Mutations in a minibinder against a bacterial nuclear transport factor 2 family protein

The starting design was a 69-residue, three-helix minibinder, modelled against a bacterial protein of the nuclear transport factor 2 family. Every structure and binding outcome described here was computed, not measured.

Target sequence: MSRPFAEQFAEAWARPTPEGLMALLHPDVVLIQPHLPPIRGREASLREFRRLLAWLPQFHGEVTRWSESGGYVFIEWKMLLPLGRKTLSIPAVDRFLIRDGLGAERVVYFDQMRLIRAVAGNPQLWGGYLKYRFGR

Starting binder sequence: DKIDEAGELMIEIKEVIQNPEDYKKYLKFFFEVLRIFEENLDDDEELDRELDEIMEEMKEFIEEVKKRQ

Predicted starting complex, target first:
């Protein structure tokens, strides 16, 4: 039985792995984040997910709600970053163009300043953040 | 590497700061390093030079705070 894309998204991001995340995506996917160059294709997307999870191995998410319109799926979710006794929750919206049941284009919207402030307050995350953000 | 070294300095600063003014300096270092990266994305030599400078300032600040104890 075929599952809605957003339910597959929810399952994949609840306990993410680079391969599990890539399994949501078309091999020719374009990943778009604010203020960053687009990431294109399977290899680059896997590399991005590996870098994210190497930096934040406990990063995960919970879907709040979703809807579909004209071949697009919009997913409201919470990015969750455990930081000791507290978990930082950053609201996000993803817009996916669906092709062949897979995400062919992903645009994610979230407030990067909330992430930056969390990194500033947690210096153990700082080096990984710089490497993740700036590719160095 | 140098990024990891800078991160270790930030951890050490966070561990030694004693008051709100020290915390302000910590945040200034954090955002200054972000600025250094943003302004020098395509100039590795300048990035390296500016990182050396801010890391020296971080080390000096650590020693200054430790001397108060």
């Amino acid at each position: 039985m075929s599952r809605p894309f957003a339910e597959q998204f929810a399952e994949a991001w609840a306990r993410p792995t680079p391969e599990g995340l890539m399994a949501l995506l078309h091999p020719d996917v374009v990943l778009i984040q604010p203020h960053l160059p687009p990431i294109r294709g399977r290899e680059a997307s896997l590399r991005e997910f590996r870098r994210l999870l190497a930096w934040l191995p406990q990063f995960h998410g919970e879907v709040t709600r979703w809807s579909e319109s004209g071949g697009y799926v919009f997913i409201e979710w919470k990015m969750l970053l455990p930081l000791g006794r507290k978990t930082l929750s950053i609201p996000a919206v993803d817009r996916f163009l669906i092709r062949d049941g897979l995400g062919a284009e992903r645009v994610v919207y979230f407030d990067q300043m909330r992430l930056i402030r969390a990194v500033a307050g947690n210096p153990q995350l700082w080096g990984g953040y710089l490497k993740y953000r700036f590719g160095r | 590497d140098k990024i990891d070294e800078a991160g270790e300095l930030m951890i050490e600063i966070k561990e030694v700061i004693q008051n709100p003014e020290d915390y302000k300096k910590y945040l200034k270092f954090f955002f200054e390093v972000l600025r250094i990266f943003e302004e020098n994305l395509d100039d590795d030599e300048e990035l390296d030079r500016e990182l050396d400078e801010i890391m020296e300032e971080m080390k000096e600040f650590i020693e200054e705070v430790k001397k108060r104890q």

The binder sat against a mostly helical stretch near the target's C-terminus, from Ile116 to Arg136. Its first two helices covered nonpolar target residues such as Ala120, Pro123, Trp126, Leu130 and Phe134, while its acidic residues formed salt bridges with Lys131, Arg133 and Arg136. Below, residues numbered above 100 belong to the target and all others to the binder. Each trial was made on, and compared with, the best design so far, called the parent.

1. Asp4 was changed to Glu and Tyr26 to Arg. Asp4 had formed a salt bridge with the target's Lys131, and Tyr26 had rested on Ala120 and Pro123, hydrogen bonding to the Ala120 backbone. The result was likely a far poorer binder than the parent, which was kept. The variant could not be placed reliably on the target. Trading a ring for a positive charge on a nonpolar patch seemed the harsher change, but the mutations were not separated.

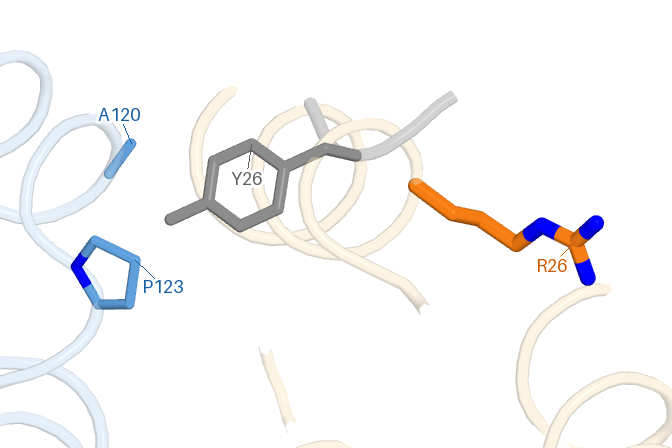
Tyr26 to Arg beside Ala120 and Pro123, with the old side chain gray, the new one orange and target residues blue. These views use one predicted model apiece and draw its polar contacts as dashes; the text goes by what most predictions agree on, which may be fewer bonds.

2. Ala6, in helix 1 against the target's Trp126, was changed to Val. The variant's predicted engagement with the target faded, and it was dropped. Val6 still met Trp126, but the salt bridge from Asp1 to Lys131 disappeared. Valine branches close to the backbone and suits helices less well than alanine, which may have disturbed the start of this one.

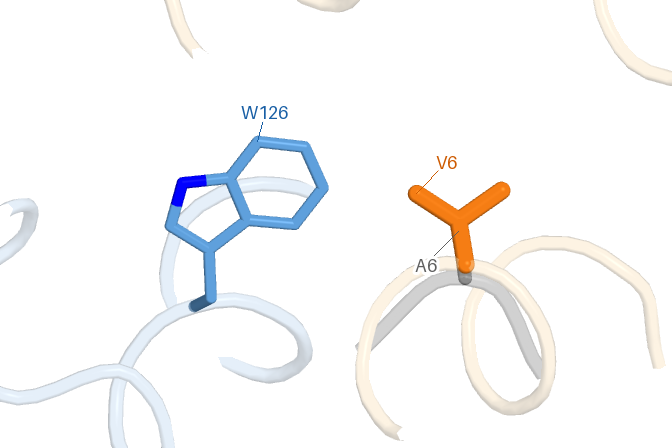
Ala6 to Val, shown with the target's Trp126.

3. Ile11, which lay against the target's Pro123 and Gln124, was changed to Val. Applied to the parent, the mutation was predicted to be binding-neutral and was not adopted. The shorter side chain kept Pro123 but no longer reached Gln124, suggesting that the latter contact contributed little.

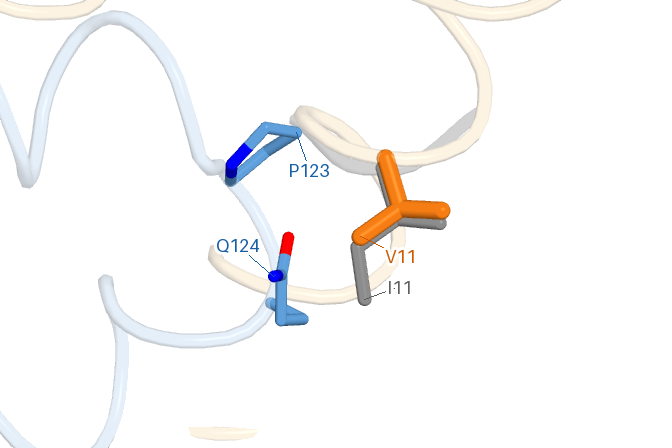
Ile11 to Val, shown with the target's Pro123 and Gln124.

4. Met10 was changed to Tyr and Glu38 to His. Met10 had touched the target's Trp126, while Glu38 had paired with Arg133 and leaned on Phe134. This was likely a much weaker binder, so the parent stayed. No dependable arrangement of the complex emerged. A rigid ring might have crowded Trp126, and histidine lacked the negative charge to pair with Arg133; either could have been responsible.

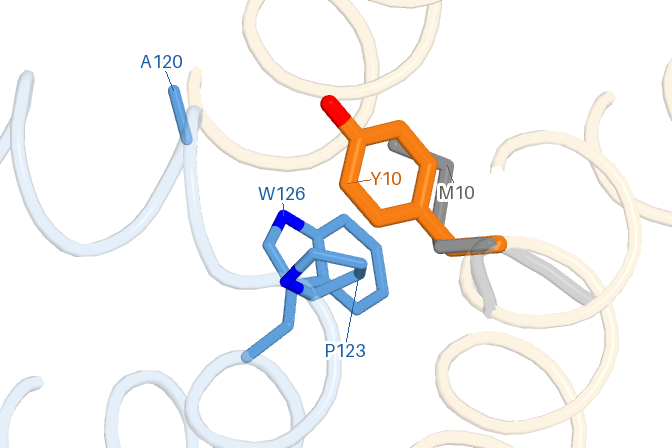
Met10 to Tyr, overlaid on the parent's pose near the target's Ala120, Pro123 and Trp126.

5. Ala6, next to the target's Trp126, was changed to Leu. Predicted engagement remained steady, and the parent was retained. Leu6 only grazed Trp126, and Ile3 lost touch with Arg136. Since the larger but helix-friendly leucine was tolerated, valine's trouble here had probably been its branching more than its size.

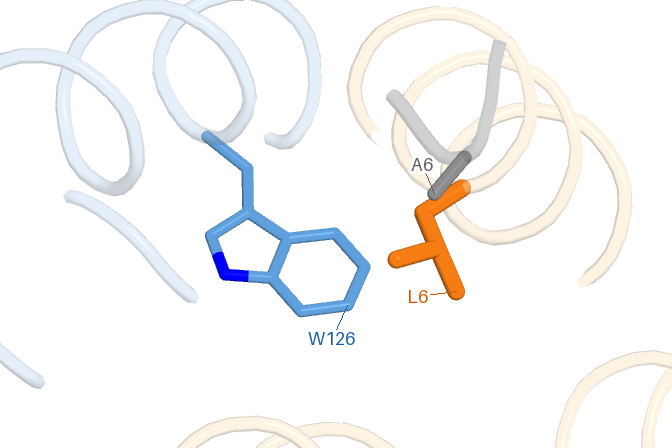
Ala6 to Leu, shown with the target's Trp126.

6. Phe30 in helix 2 was changed to Met. Its ring had sat among the target's Ile116, Val119, Ala120 and Trp126. The mutation was predicted to disfavor binding and was discarded. Met30 missed Val119, and elsewhere Ile3 left Arg136 and Lys14 lost its hydrogen bond to the Gly121 backbone. A slim, flexible chain probably filled this nonpolar hollow less well than a broad ring.

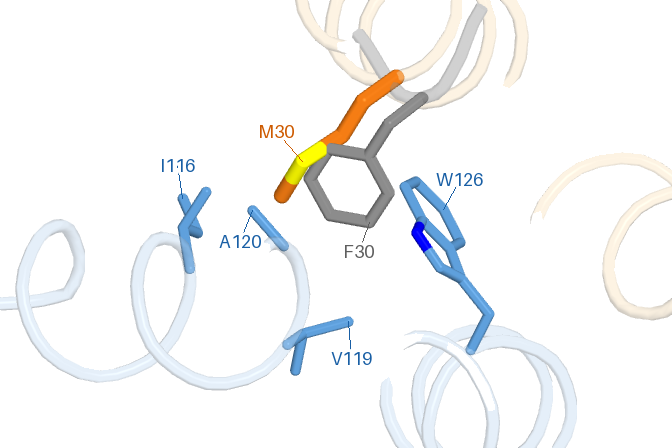
Phe30 to Met among the target's Ile116, Val119, Ala120 and Trp126.

7. Val33, in contact with the target's Trp126 and Leu130, was changed to Tyr. The variant was likely a poorer binder than the parent and went no further. Tyr33 kept Trp126 but gave up Leu130, perhaps because the ring was too large for the space valine had occupied.

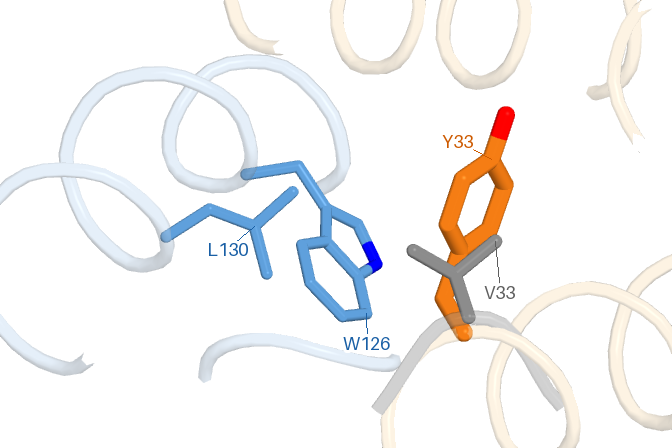
Val33 to Tyr, shown with the target's Trp126 and Leu130.

8. Ile3 was changed to Trp and Lys14 to Arg. Ile3 had nestled against the target's Gly127, Leu130, Lys131 and Arg136; Lys14 had touched Pro123 and hydrogen bonded to the Gly121 backbone. Predicted engagement fell sharply, and the parent stood. Trp3 retained only Leu130 and Lys131, and Arg14 stayed on Pro123 without the hydrogen bond. Both ends of helix 1 thus seemed to fit less well, though this trial could not apportion the loss.

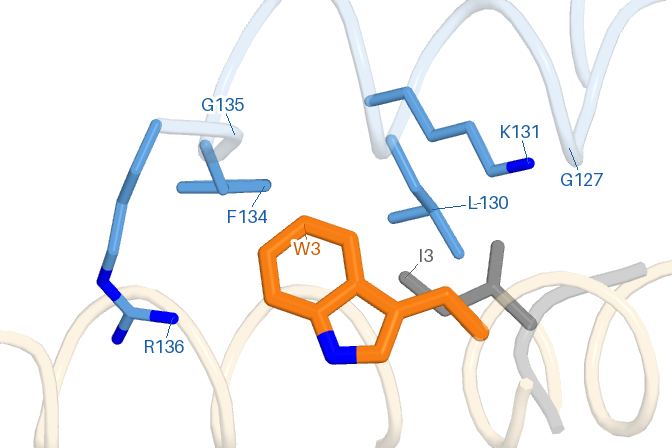
Ile3 to Trp near the target's Gly127, Leu130, Lys131, Phe134, Gly135 and Arg136.

9. Phe31, which rested on the target's Ile116, was changed to Met. In the prediction this disfavored binding, and it was not kept. Met31 found no lasting contact and the binder shifted: Ile3 moved off Gly127 and Leu130 toward Phe134 and Gly135, and Glu8 replaced Asp1 as a partner of Lys131. The ring at position 31 may have helped fix the binder's overall placement.

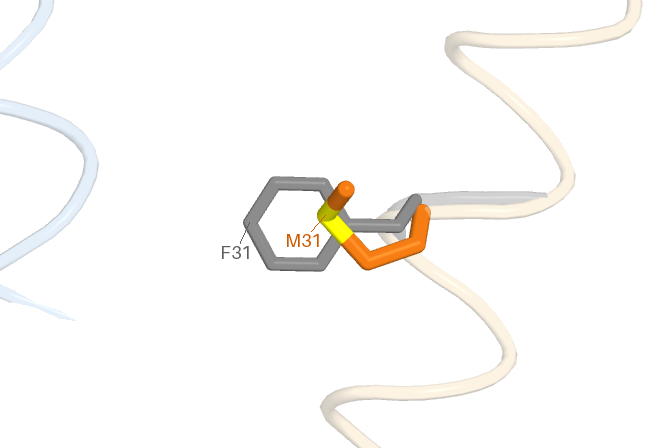
Phe31 to Met, with the parent laid onto the new pose and no target residue near enough to draw.

10. Ile3 was changed to Trp on its own, replacing the side chain that met the target's Gly127, Leu130, Lys131 and Arg136. This was likely a weaker binder than the parent, which remained. Trp3 kept Leu130 and Lys131 but exchanged Gly127 and Arg136 for Phe134 and Gly135, as if too bulky for isoleucine's niche. The drop was smaller than in trial 8, suggesting that Lys14 to Arg had carried its own cost there.

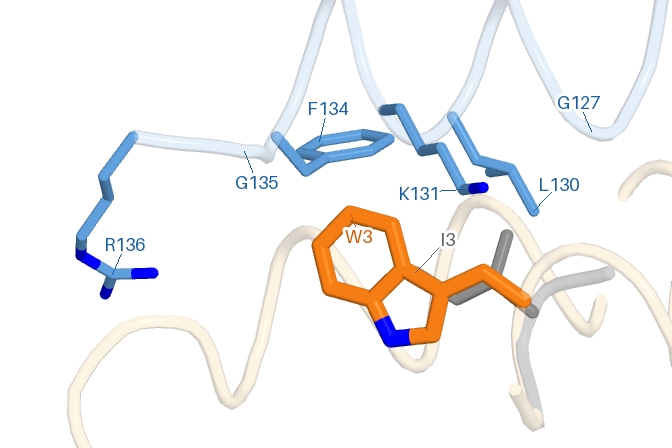
Ile3 to Trp as a single mutation, with the target's Gly127, Leu130, Lys131, Phe134, Gly135 and Arg136.

11. Ile3 was changed to Glu and Asp42 to Trp. Ile3 had occupied the niche by the target's Gly127, Leu130, Lys131 and Arg136, whereas Asp42, in a loop, had made no stable contact. Predicted engagement dropped steeply, and the pair was rejected. The complex had no trustworthy pose. Burying a carboxylate against Leu130 could have been costly despite the nearby positive charges, although the new tryptophan might also have upset the loop.

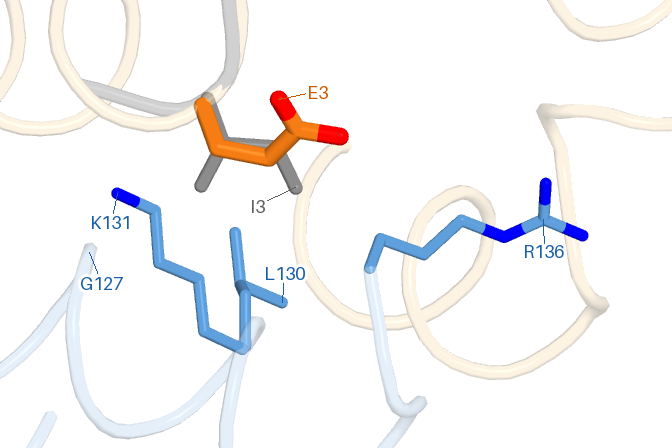
Ile3 to Glu, overlaid on the parent's pose by the target's Gly127, Leu130, Lys131 and Arg136.

12. Met10, which touched the target's Trp126, was changed to Gly, and Phe31, which touched Ile116, to Tyr. Together the mutations were predicted to favor binding, and this variant became the parent. Gly10 only brushed Pro123 and Trp126, while Tyr31 reached Ala120 as well as Ile116. Tyr26 gained Trp126, Leu27 gained Ala120, and Phe30 exchanged Ile116 for Tyr129, though Val33 left Trp126. Removing bulk at position 10 while keeping a ring at 31 may have let helix 2 settle more snugly, but neither mutation was tested alone.

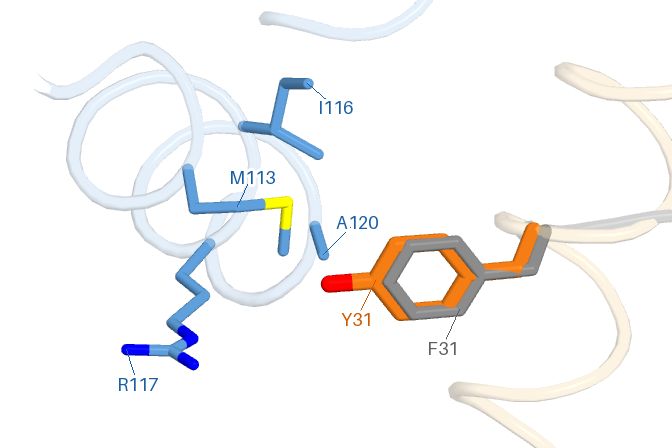
Phe31 to Tyr near the target's Met113, Ile116, Arg117 and Ala120.

13. Leu34 was changed to Ile and Phe37 to Ala. In the new parent both had touched the target's Phe134, and Phe37 had also covered Leu130. The variant was likely a far poorer binder and was set aside. Both new residues met Phe134, but Ala37 fell short of Leu130. Phe30 slipped from Tyr129 back to Ile116, and Leu27 and Tyr31 lost Ala120. A gap beside Leu130 was a plausible cause, though the branched Ile34 could have contributed.

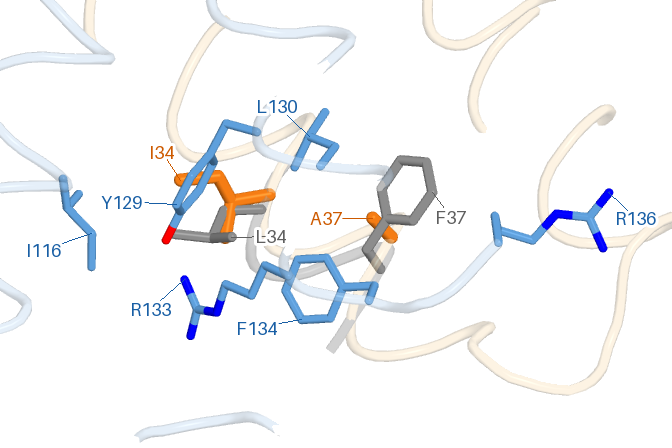
Leu34 to Ile and Phe37 to Ala, with target residues including Tyr129, Leu130, Arg133 and Phe134.

14. Phe37, lying against the target's Leu130 and Phe134, was changed to Met. Predicted engagement intensified, and the variant became the parent, with Gly10 and Tyr31 still in place. Met37 held the same partners, while Val33 lost Leu130, so the contacts did not explain the gain. A flexible nonpolar chain may simply have fitted more comfortably than the ring.

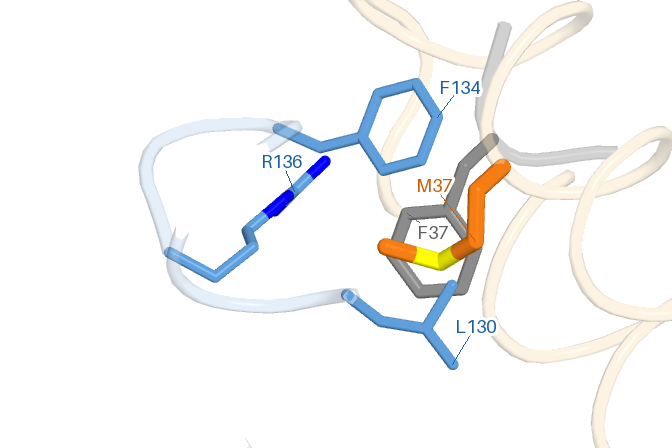
Phe37 to Met, shown with the target's Leu130, Phe134 and Arg136.

15. Ile11 was changed to Lys and Glu56 to Asp. Ile11 had touched the target's Pro123 and Gln124; Glu56, in helix 3, had no consistent target partner. The pair was predicted to disfavor binding strongly and was not carried forward. Lys11 kept isoleucine's contacts and Asp56 made no stable ones, while Met37 lost Leu130. These modest changes hardly accounted for so large a drop. Extra positive charge near a basic surface, or aspartate's weaker helix preference, might have contributed.

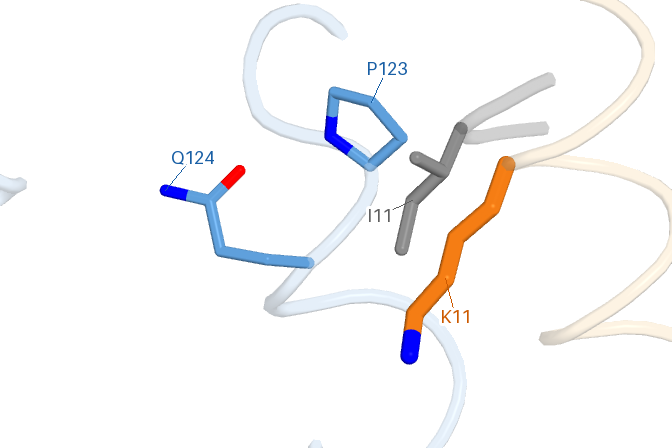
Ile11 to Lys, shown with the target's Pro123 and Gln124.

16. Met37, which spanned the target's Leu130 and Phe134, was changed to Glu. This was likely a poorer binder, and the parent was kept. Glu37 stayed on Phe134 and formed a salt bridge with Arg136, but it lost Leu130, and Ile3 lost Arg136. The new charge pair apparently did not repay the loss of nonpolar cover.

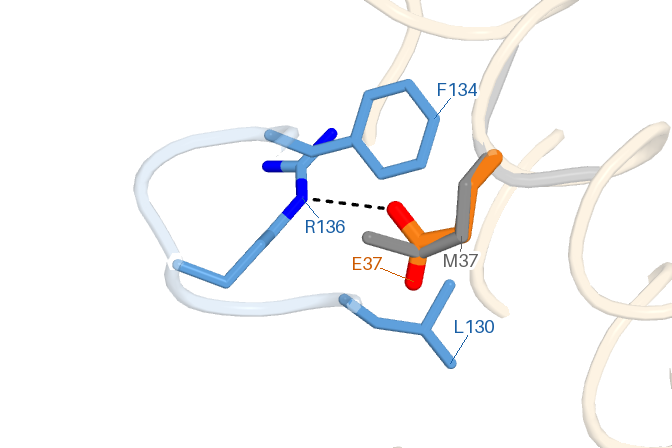
Met37 to Glu, shown with the target's Leu130, Phe134 and Arg136.

17. Asp4 was changed to Gln and Lys14 to Asn. Asp4 had paired with the target's Lys131, and Lys14 had touched Pro123 and hydrogen bonded to the Gly121 backbone. Predicted engagement weakened, leaving the parent in place. Gln4 scarcely reached Lys131, Asn14 kept only Pro123, and Met37 lost Leu130. Glutamine lacked the charge for the salt bridge and asparagine was probably too short for the hydrogen bond; either loss could have mattered.

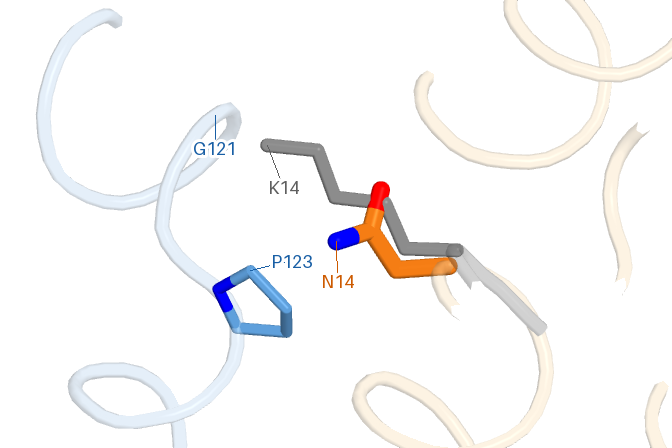
Lys14 to Asn, shown with the target's Gly121 and Pro123.

18. Glu38 was changed to Arg and Leu41 to Phe. Both had touched the target's Phe134, and Glu38 had formed a salt bridge with Arg133. Applied to the parent, the pair was predicted to disfavor binding heavily and was discarded. The variant's position on the target was left uncertain. Arg38 would have faced a like charge in Arg133, and Phe41 might have crowded Phe134, but their effects were not separated.

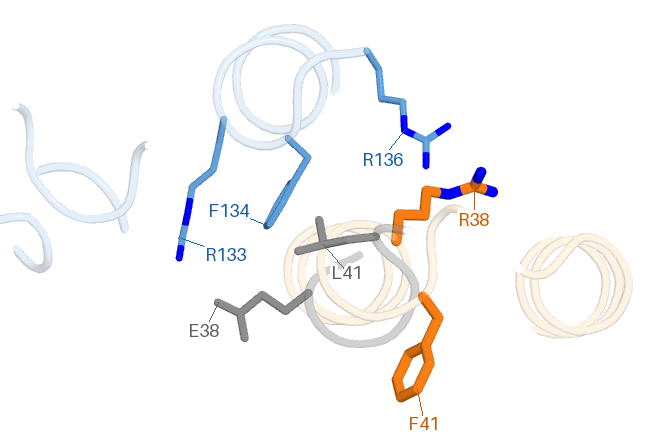
Leu41 to Phe and Glu38 to Arg, overlaid on the parent's pose near the target's Arg133, Phe134 and Arg136.

The best design overall came from trial 14 and carried Met10 to Gly, Phe31 to Tyr and Phe37 to Met. Its interface was modelled with confidence, and it was predicted to bind far better than the starting design.

Final binder sequence: DKIDEAGELGIEIKEVIQNPEDYKKYLKFFYEVLRIMEENLDDDEELDRELDEIMEEMKEFIEEVKKRQ

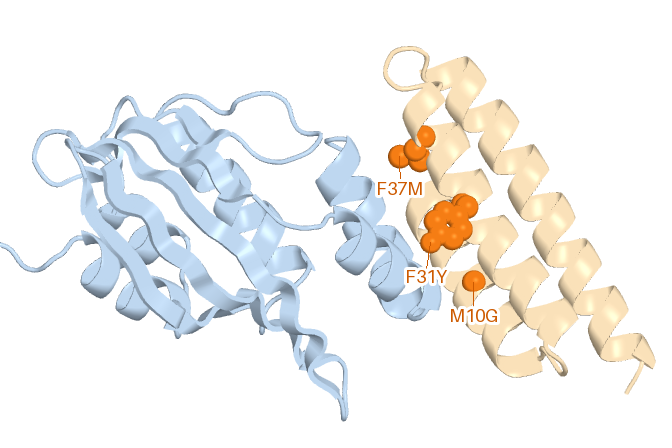
The final complex, with the target pale blue, the binder pale orange and side chains that differ from the start as orange spheres.

For this target, the predictions favored a closely fitted nonpolar face bordered by acidic residues. Binder helix 2 carried much of it, with aromatic rings at 26, 30 and 31 over the target's surface from Ile116 to Tyr129, and Leu34, Met37 and the loop residue Leu41 around Phe134. Position 37 did best with a flexible nonpolar chain that also reached Leu130. On helix 1, the favored residues were a compact isoleucine at 3, isoleucine or valine at 11 against Pro123, and lysine at 14 for the Gly121 backbone. Glycine at 10 was favored in combination with Tyr31. At the border, the best design kept Asp1 and Asp4 by Lys131, Glu38 by Arg133 and Asp44 by Arg136, although none of these was changed alone.

The predictions argued against large rings at 3 or 33, valine at 6, methionine in place of the rings at 30 or 31, and glutamate at 37, even with its added salt bridge. Less certainly, because the evidence came from paired mutations, they also disfavored charges at 3, 11 or 26, a ring at 10, alanine at 37, and giving up the negative charge at 4 or 38.